Scientist: How can a minibinder grip a site that mixes exposed backbone, hydrophobic side chains and charges? The target is an aspartyl protease from Alicyclobacillus.

Target sequence: MKIEIVGGILMTSMTITHKGTTKTLDNMIIDTGSAHTWINLDAVEDDVDVAPEDGDQIVTAFGIGGRDIAIRKRIDRVDFGTFRASDFQVDFGRLDYGISGLIGLDLLMAGNFVLDLARLTLYQTEATTE

Starting binder: SGVHFDVDKAMEKYIELRRKGKSVREALRAGLRLAFREANYEISDEKIERMIDSIVDSGDLTDESIRELVSLMLAAEENGANITIIVEER

Predicted structure:
Amino acid sequence: MKIEIVGGILMTSMTITHKGTTKTLDNMIIDTGSAHTWINLDAVEDDVDVAPEDGDQIVTAFGIGGRDIAIRKRIDRVDFGTFRASDFQVDFGRLDYGISGLIGLDLLMAGNFVLDLARLTLYQTEATTE
Amino acid sequence: SGVHFDVDKAMEKYIELRRKGKSVREALRAGLRLAFREANYEISDEKIERMIDSIVDSGDLTDESIRELVSLMLAAEENGANITIIVEER
């Protein structure tokens, strides 16, 4: 899949499906420095039911790349390029500057993605870390 | 179903008591009790104390972070959900 550089930042799109609602999120940042994938509540709360429920966790986090507080929830499906996963765990928190979220190492590793910076592409491989 | 808790009133009471020098726990207790009382919602003192413990043990006690935690915990209670708070380094 193709990715873009905007202002020195790797940008892409991702699609989520939860409780019968499908939402495509433009302005996702590829962030290999984040362990967890984040979705900006501002991007989804009017369309997707992200209300707290059994099995969710409230995460308070200190550091780089996001808001201090998120709800960690398993969503029904993530579609990212050729990668599809059900019951995928993501963090929902408020992020600044109108970005839709951060694509973290959890998603990139789950999909066995290779980031080709020369071609500005992401693709899945069968290679595993050994 | 249909129970709604007023986060704004809970936080207004919290801030009022903090400005009067009450502890974080005392201010949270009063704010949460106000939200539950105004909704005519019965809840045990033990459950209120567990909510307070979860918020205080999170470690980030700015007014903004407390508001967000109170909002999430009250939303979980509206939905009948049991939710834990975890702390992570990022």

Colleague: Every structure and outcome here is a prediction, with no measured affinity behind it.

Scientist: Binder Ala75, in helix 4, rests on target Pro52. What does p.Ala75Glu do?

Colleague: Predicted affinity is essentially unchanged, so the parent sequence, our best so far, stays. Glutamate also meets Pro52, apparently gaining nothing from its charge.

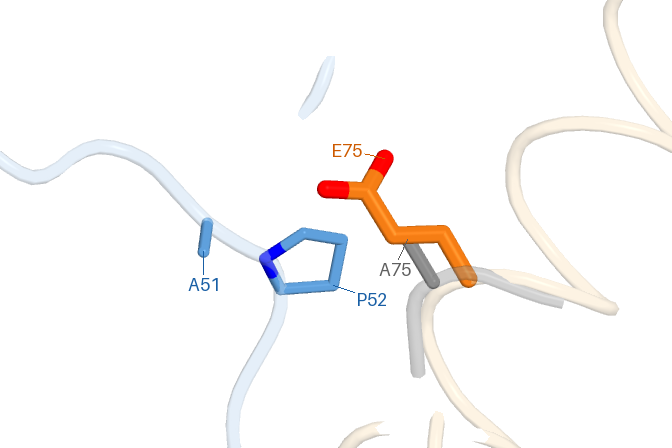
Substitution p.Ala75Glu appears beside target Ala51 and Pro52, with the old side chain gray, the new orange and the target blue. Here and below, any dashes link polar atoms that lie close in one sampled model; the description keeps to bonds found in a majority of the models.

Scientist: And p.Leu72Phe, where that helix touches target Ile58?

Colleague: Predicted affinity increases, and this design becomes the parent sequence. Phenylalanine keeps Ile58 and reaches target Leu41, Ile69, Ala70 and Ile71, probably covering this hydrophobic patch more fully. Binder Glu68 also gains a salt bridge to target Arg94.

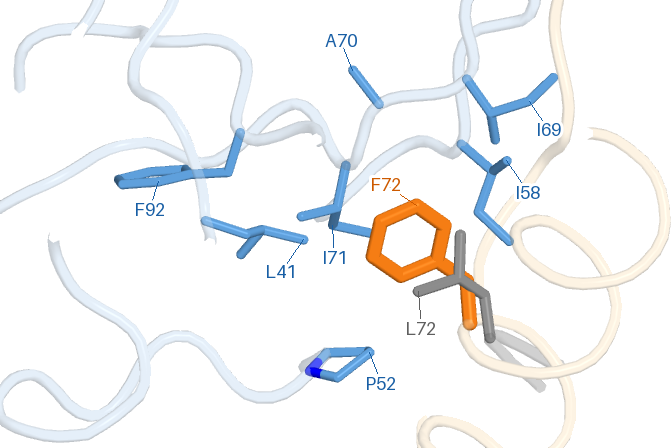
Substitution p.Leu72Phe is shown among target Leu41, Ile58, Ile69 and Ile71.

Scientist: With the ring on that patch, what about p.Phe72Met?

Colleague: The calculation disfavors it. Methionine retains most of the patch but loses target Leu41, suggesting that a flexible chain fills the space less well than a broad ring.

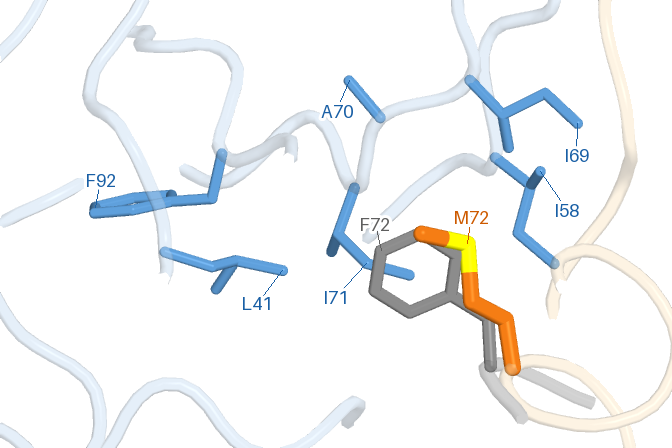
Target Leu41, Ile58, Ile69 and Ile71 surround p.Phe72Met.

Scientist: Neighboring binder Met73 only grazes target Ile58. How does p.Met73Phe fare?

Colleague: Predicted affinity decreases. The ring settles against Ile58, but binder Ser65 loses target Ile69, and binder Glu68 loses target Arg94. The bulk may shift the helix.

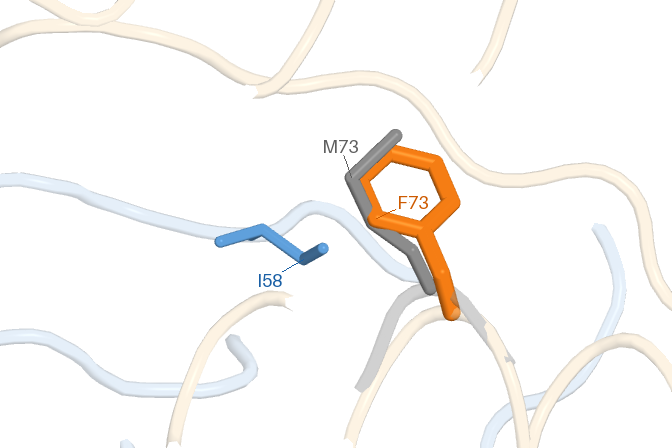
Substitution p.Met73Phe is drawn with target Ile58.

Scientist: And p.Met73Trp, at that same glancing contact?

Colleague: It is also disfavored by the calculation. Tryptophan reaches target Ile58, but the Arg94 salt bridge goes, as does binder Asn79's hydrogen bond to the backbone of target Pro52. Both aromatics seem to disturb the surrounding fit.

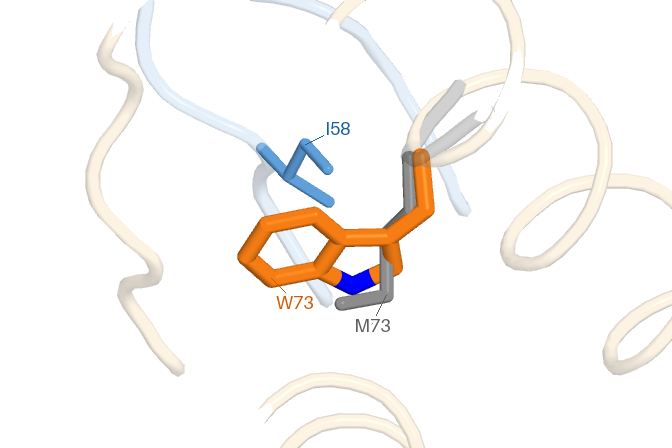
Target Ile58 appears beside p.Met73Trp.

Scientist: In the binder's strand, Thr84 pairs its backbone with target Ile58. What follows from p.Thr84His?

Colleague: Predicted affinity holds steady, and threonine stays. Histidine makes the same backbone hydrogen bond, which probably depends little on the side chain.

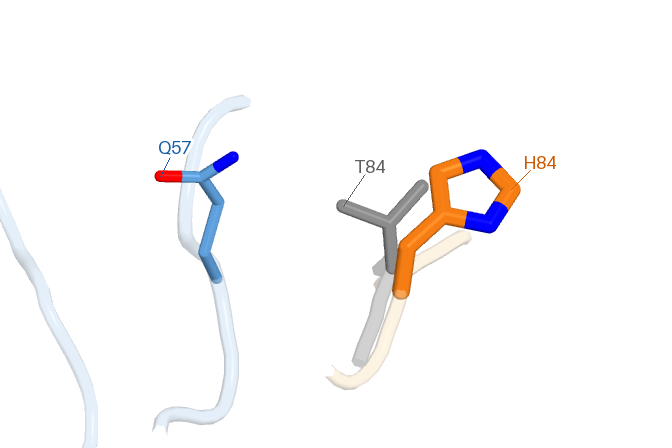
Substitution p.Thr84His is shown near target Gln57.

Scientist: Binder Ala81, in the loop before that strand, touches target Glu53. What about p.Ala81Asn?

Colleague: Predicted affinity decreases sharply. Asparagine adds contact with target Asp54 and hydrogen-bonds to the backbone of target Pro52, while binder Asn79 loses its bond there. A larger residue may crowd this loop.

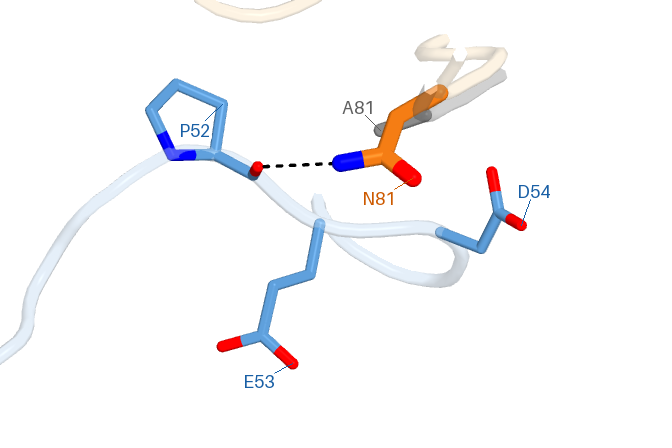
Target Pro52, Glu53 and Asp54 accompany p.Ala81Asn.

Scientist: Back in helix 4, binder Ser65 lies against target Ile69. What does p.Ser65Gln bring?

Colleague: The calculation favors it, and it joins the parent sequence. Glutamine contacts target Arg67 and hydrogen-bonds to its backbone. That longer polar reach plausibly outweighs the loss of the salt bridge to target Arg94.

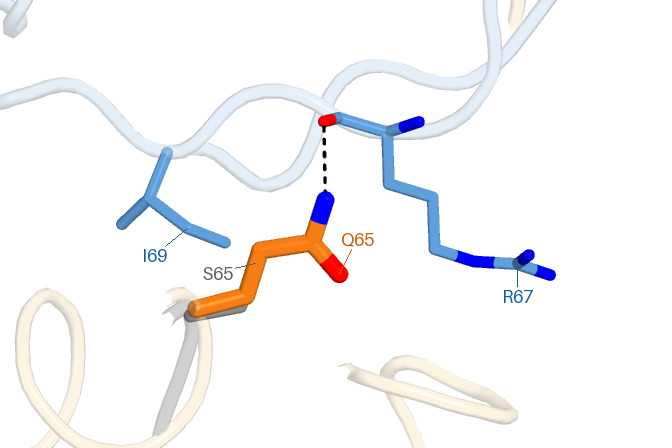
Substitution p.Ser65Gln appears with target Arg67 and Ile69.

Scientist: Binder Glu88, in the strand, pairs with the backbone of target Thr60 and Phe62. It also touches target Val59 and Ala61, hydrogen-bonds to His36 and forms a salt bridge with Arg72, near acidic Asp91. What happens with p.Glu88Ile?

Colleague: Predicted affinity falls steeply. Isoleucine preserves the backbone pairing and packing but loses target His36 and Arg72. Those polar partners seem to matter more than any repulsion from Asp91.

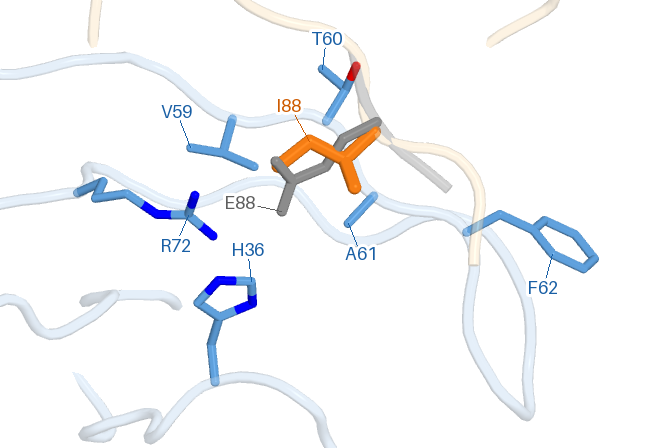
Target His36, Val59, Ala61 and Arg72 frame p.Glu88Ile.

Scientist: Binder Leu61 leans on target Arg67 from a loop. And p.Leu61Pro?

Colleague: It is strongly disfavored by the calculation. Proline hardly reaches Arg67, and binder Ser58 loses its hydrogen bond to target Thr60. Proline's constrained backbone may reshape the loop.

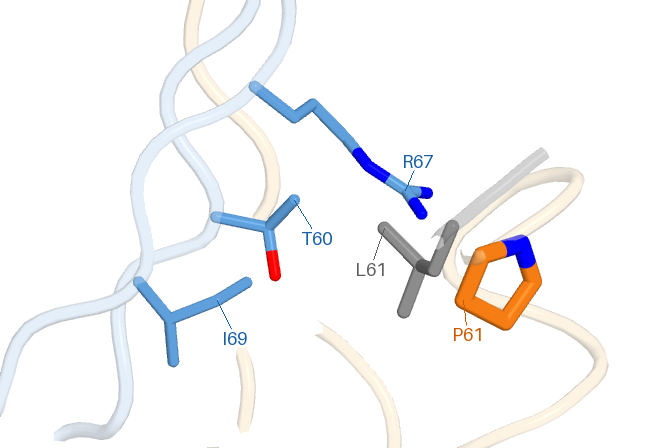
Substitution p.Leu61Pro is drawn with target Thr60, Arg67 and Ile69.

Scientist: In the strand, binder Ile86 covers target Val59 and pairs with target Ile58 and Thr60. What about p.Ile86Glu?

Colleague: Predicted affinity decreases. Its backbone bonds survive, but the Val59 contact disappears. A charged side chain is probably a poor partner for that nonpolar surface.

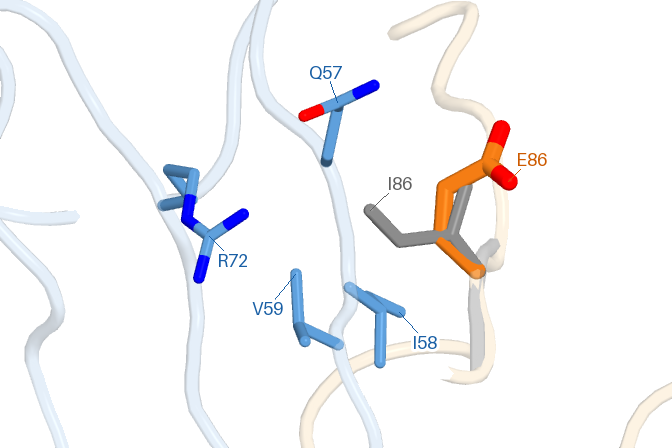
Target Gln57, Ile58, Val59 and Arg72 appear around p.Ile86Glu.

Scientist: Binder loop residue Ile83 contacts target Asp56 and Ile58. How does p.Ile83Val compare?

Colleague: Predicted affinity increases, so valine enters the parent sequence. It touches the same residues, and the contacts do not explain the gain.

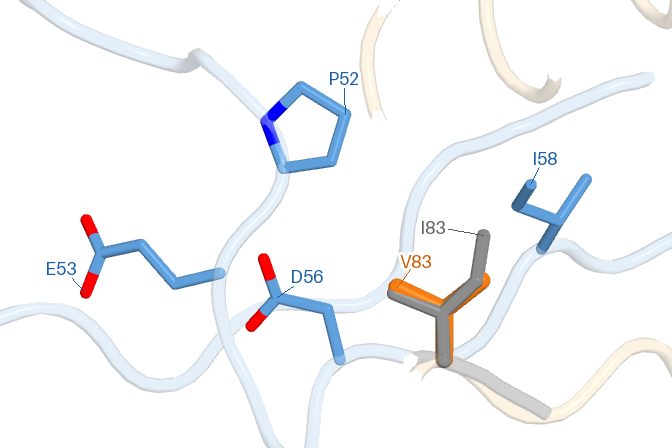
Substitution p.Ile83Val is shown with target Asp56 and Ile58.

Scientist: Binder Ala76, in helix 4, now sits against target Pro52. What does p.Ala76Ile do?

Colleague: It causes a large decrease in predicted affinity. Isoleucine touches target Ile58 as well as Pro52, but binder Asn79 loses its hydrogen bond. The branched side chain may be too bulky for this close approach.

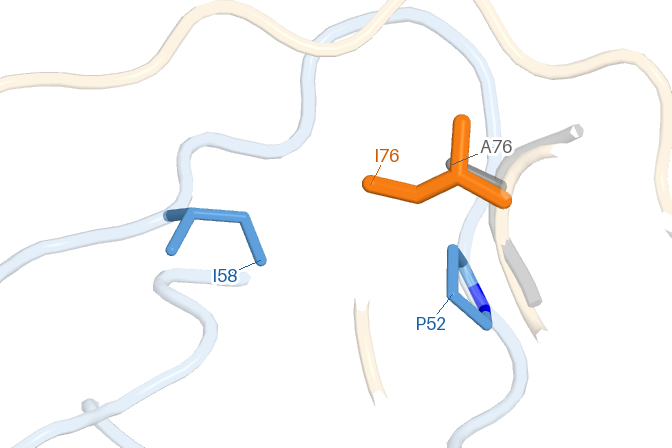
Target Pro52 and Ile58 are drawn beside p.Ala76Ile.

Scientist: Binder Asn82, in the loop, bonds through its backbone to target Asp54 and Gly55. What about p.Asn82Tyr?

Colleague: The calculation shows no clear preference, so asparagine stays. Tyrosine keeps both bonds, and its ring adds no contact.

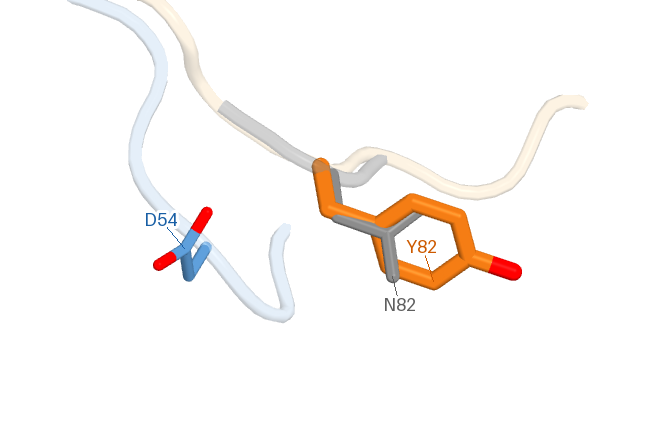
Substitution p.Asn82Tyr appears near target Asp54.

Scientist: And p.Asn82Lys, starting from those same backbone bonds?

Colleague: Again predicted affinity is about level, and the parent sequence stands. Lysine keeps the bonds without forming a salt bridge to target Asp54. This position seems to work through its backbone.

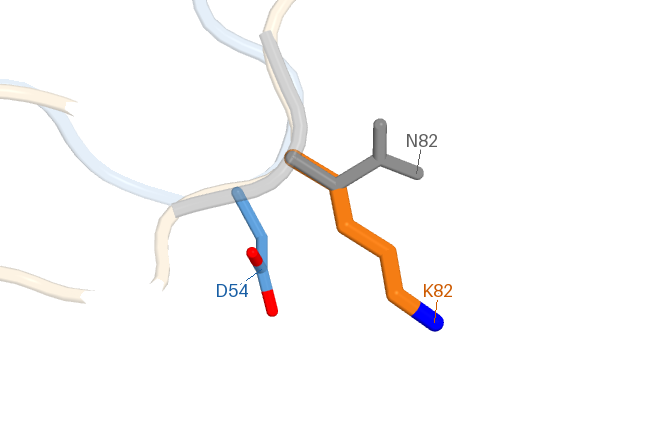
Target Asp54 is shown with p.Asn82Lys.

Scientist: Returning to binder Ala81, against target Glu53, how does p.Ala81Asp fare?

Colleague: The calculation heavily disfavors it. Aspartate also touches target Asp54, bringing like charges together. Repulsion may contribute, but neutral asparagine fares badly too, so size is the likelier shared problem.

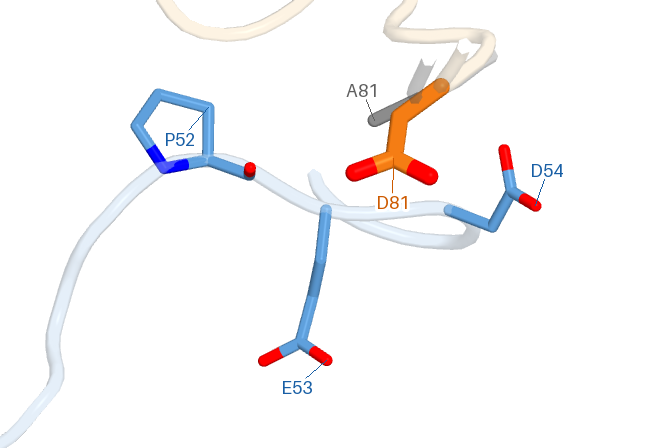
Substitution p.Ala81Asp is drawn beside target Pro52, Glu53 and Asp54.

Scientist: Binder Glu88 still has its backbone pairing and its salt bridge to target Arg72. What follows from p.Glu88Leu?

Colleague: Predicted affinity drops markedly. Leucine retains target Val59 and Ala61 but loses the salt bridge and the backbone bond to target Phe62. As with isoleucine, nonpolar packing apparently cannot replace the charge pair.

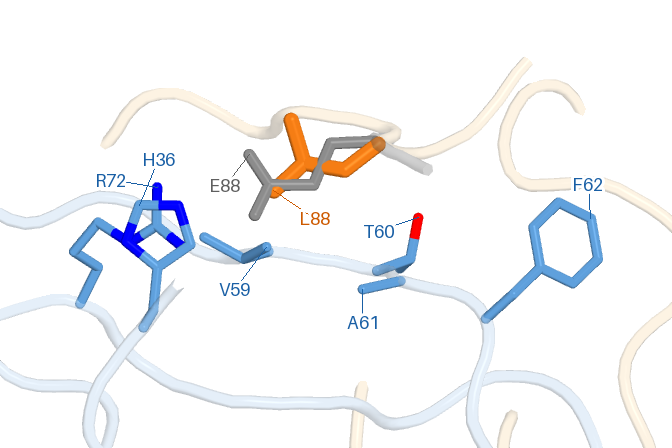
Target Val59, Ala61, Phe62 and Arg72 surround p.Glu88Leu.

Scientist: And p.Glu88Gln, replacing that same salt-bridging glutamate?

Colleague: Predicted affinity decreases, though less severely. Glutamine keeps the backbone pairing and hydrogen-bonds to target His36 and Arg72. Neutral polar bonds probably recover only part of what the charge provides.

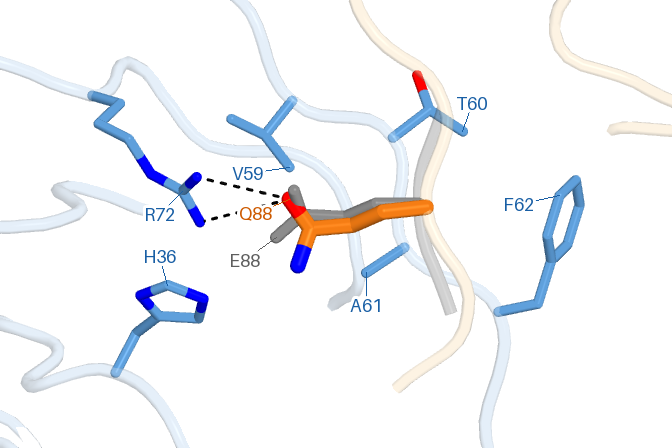
Substitution p.Glu88Gln appears with target His36, Val59 and Arg72.

Scientist: Binder Leu69, in helix 4, touches target Ile69. What does p.Leu69Phe change?

Colleague: Predicted affinity barely moves, and leucine stays. The ring additionally reaches target Ile58, but the contacts leave unclear why that brings no benefit.

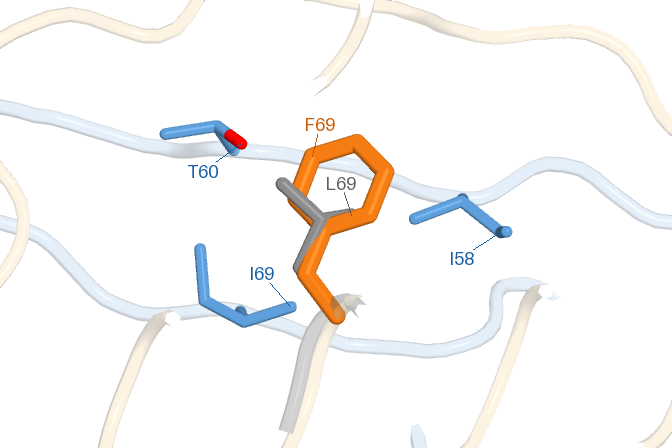
Target Ile58, Thr60 and Ile69 accompany p.Leu69Phe.

Scientist: Which design comes out best overall?

Colleague: The one combining p.Leu72Phe, p.Ser65Gln and p.Ile83Val. The calculation favors it far above the start and models its interface confidently.

Final binder: SGVHFDVDKAMEKYIELRRKGKSVREALRAGLRLAFREANYEISDEKIERMIDSIVDSGDLTDEQIRELVSFMLAAEENGANVTIIVEER

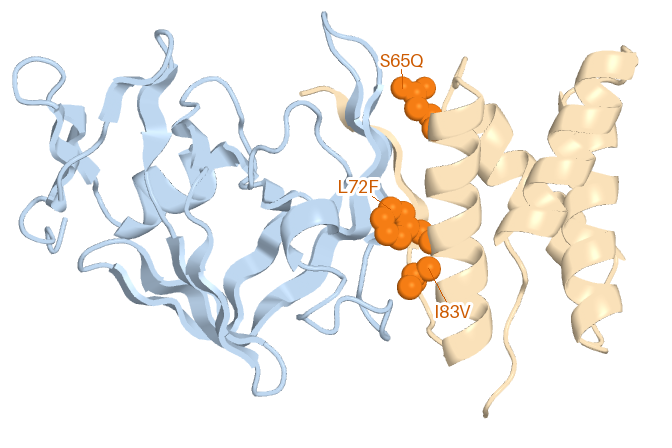
The final complex shows the target in pale blue and the binder in pale orange, with side chains that differ from the start as orange spheres.

Scientist: So what does this target want from a binder?

Colleague: The predictions favor a binder strand whose residues 84, 86, 88 and 90 pair with the target backbone from Asp56 to Phe62. Along it, they prefer hydrophobic Ile86 against target Val59 and negatively charged Glu88 facing target Arg72. In the binder's helix, they favor aromatic Phe72 on the patch around target Ile58 and Ile71, and polar Gln65 reaching the backbone of target Arg67. In the binder's loop, valine is preferred to isoleucine at 83.

Binder positions 69, 75, 82 and 84 tolerate the substitutions tried. The predictions favor keeping alanine at binder positions 76 and 81, close to the target's Pro52 loop, and avoiding aromatics at 73, proline at 61, glutamate at 86 and loss of the charge at 88.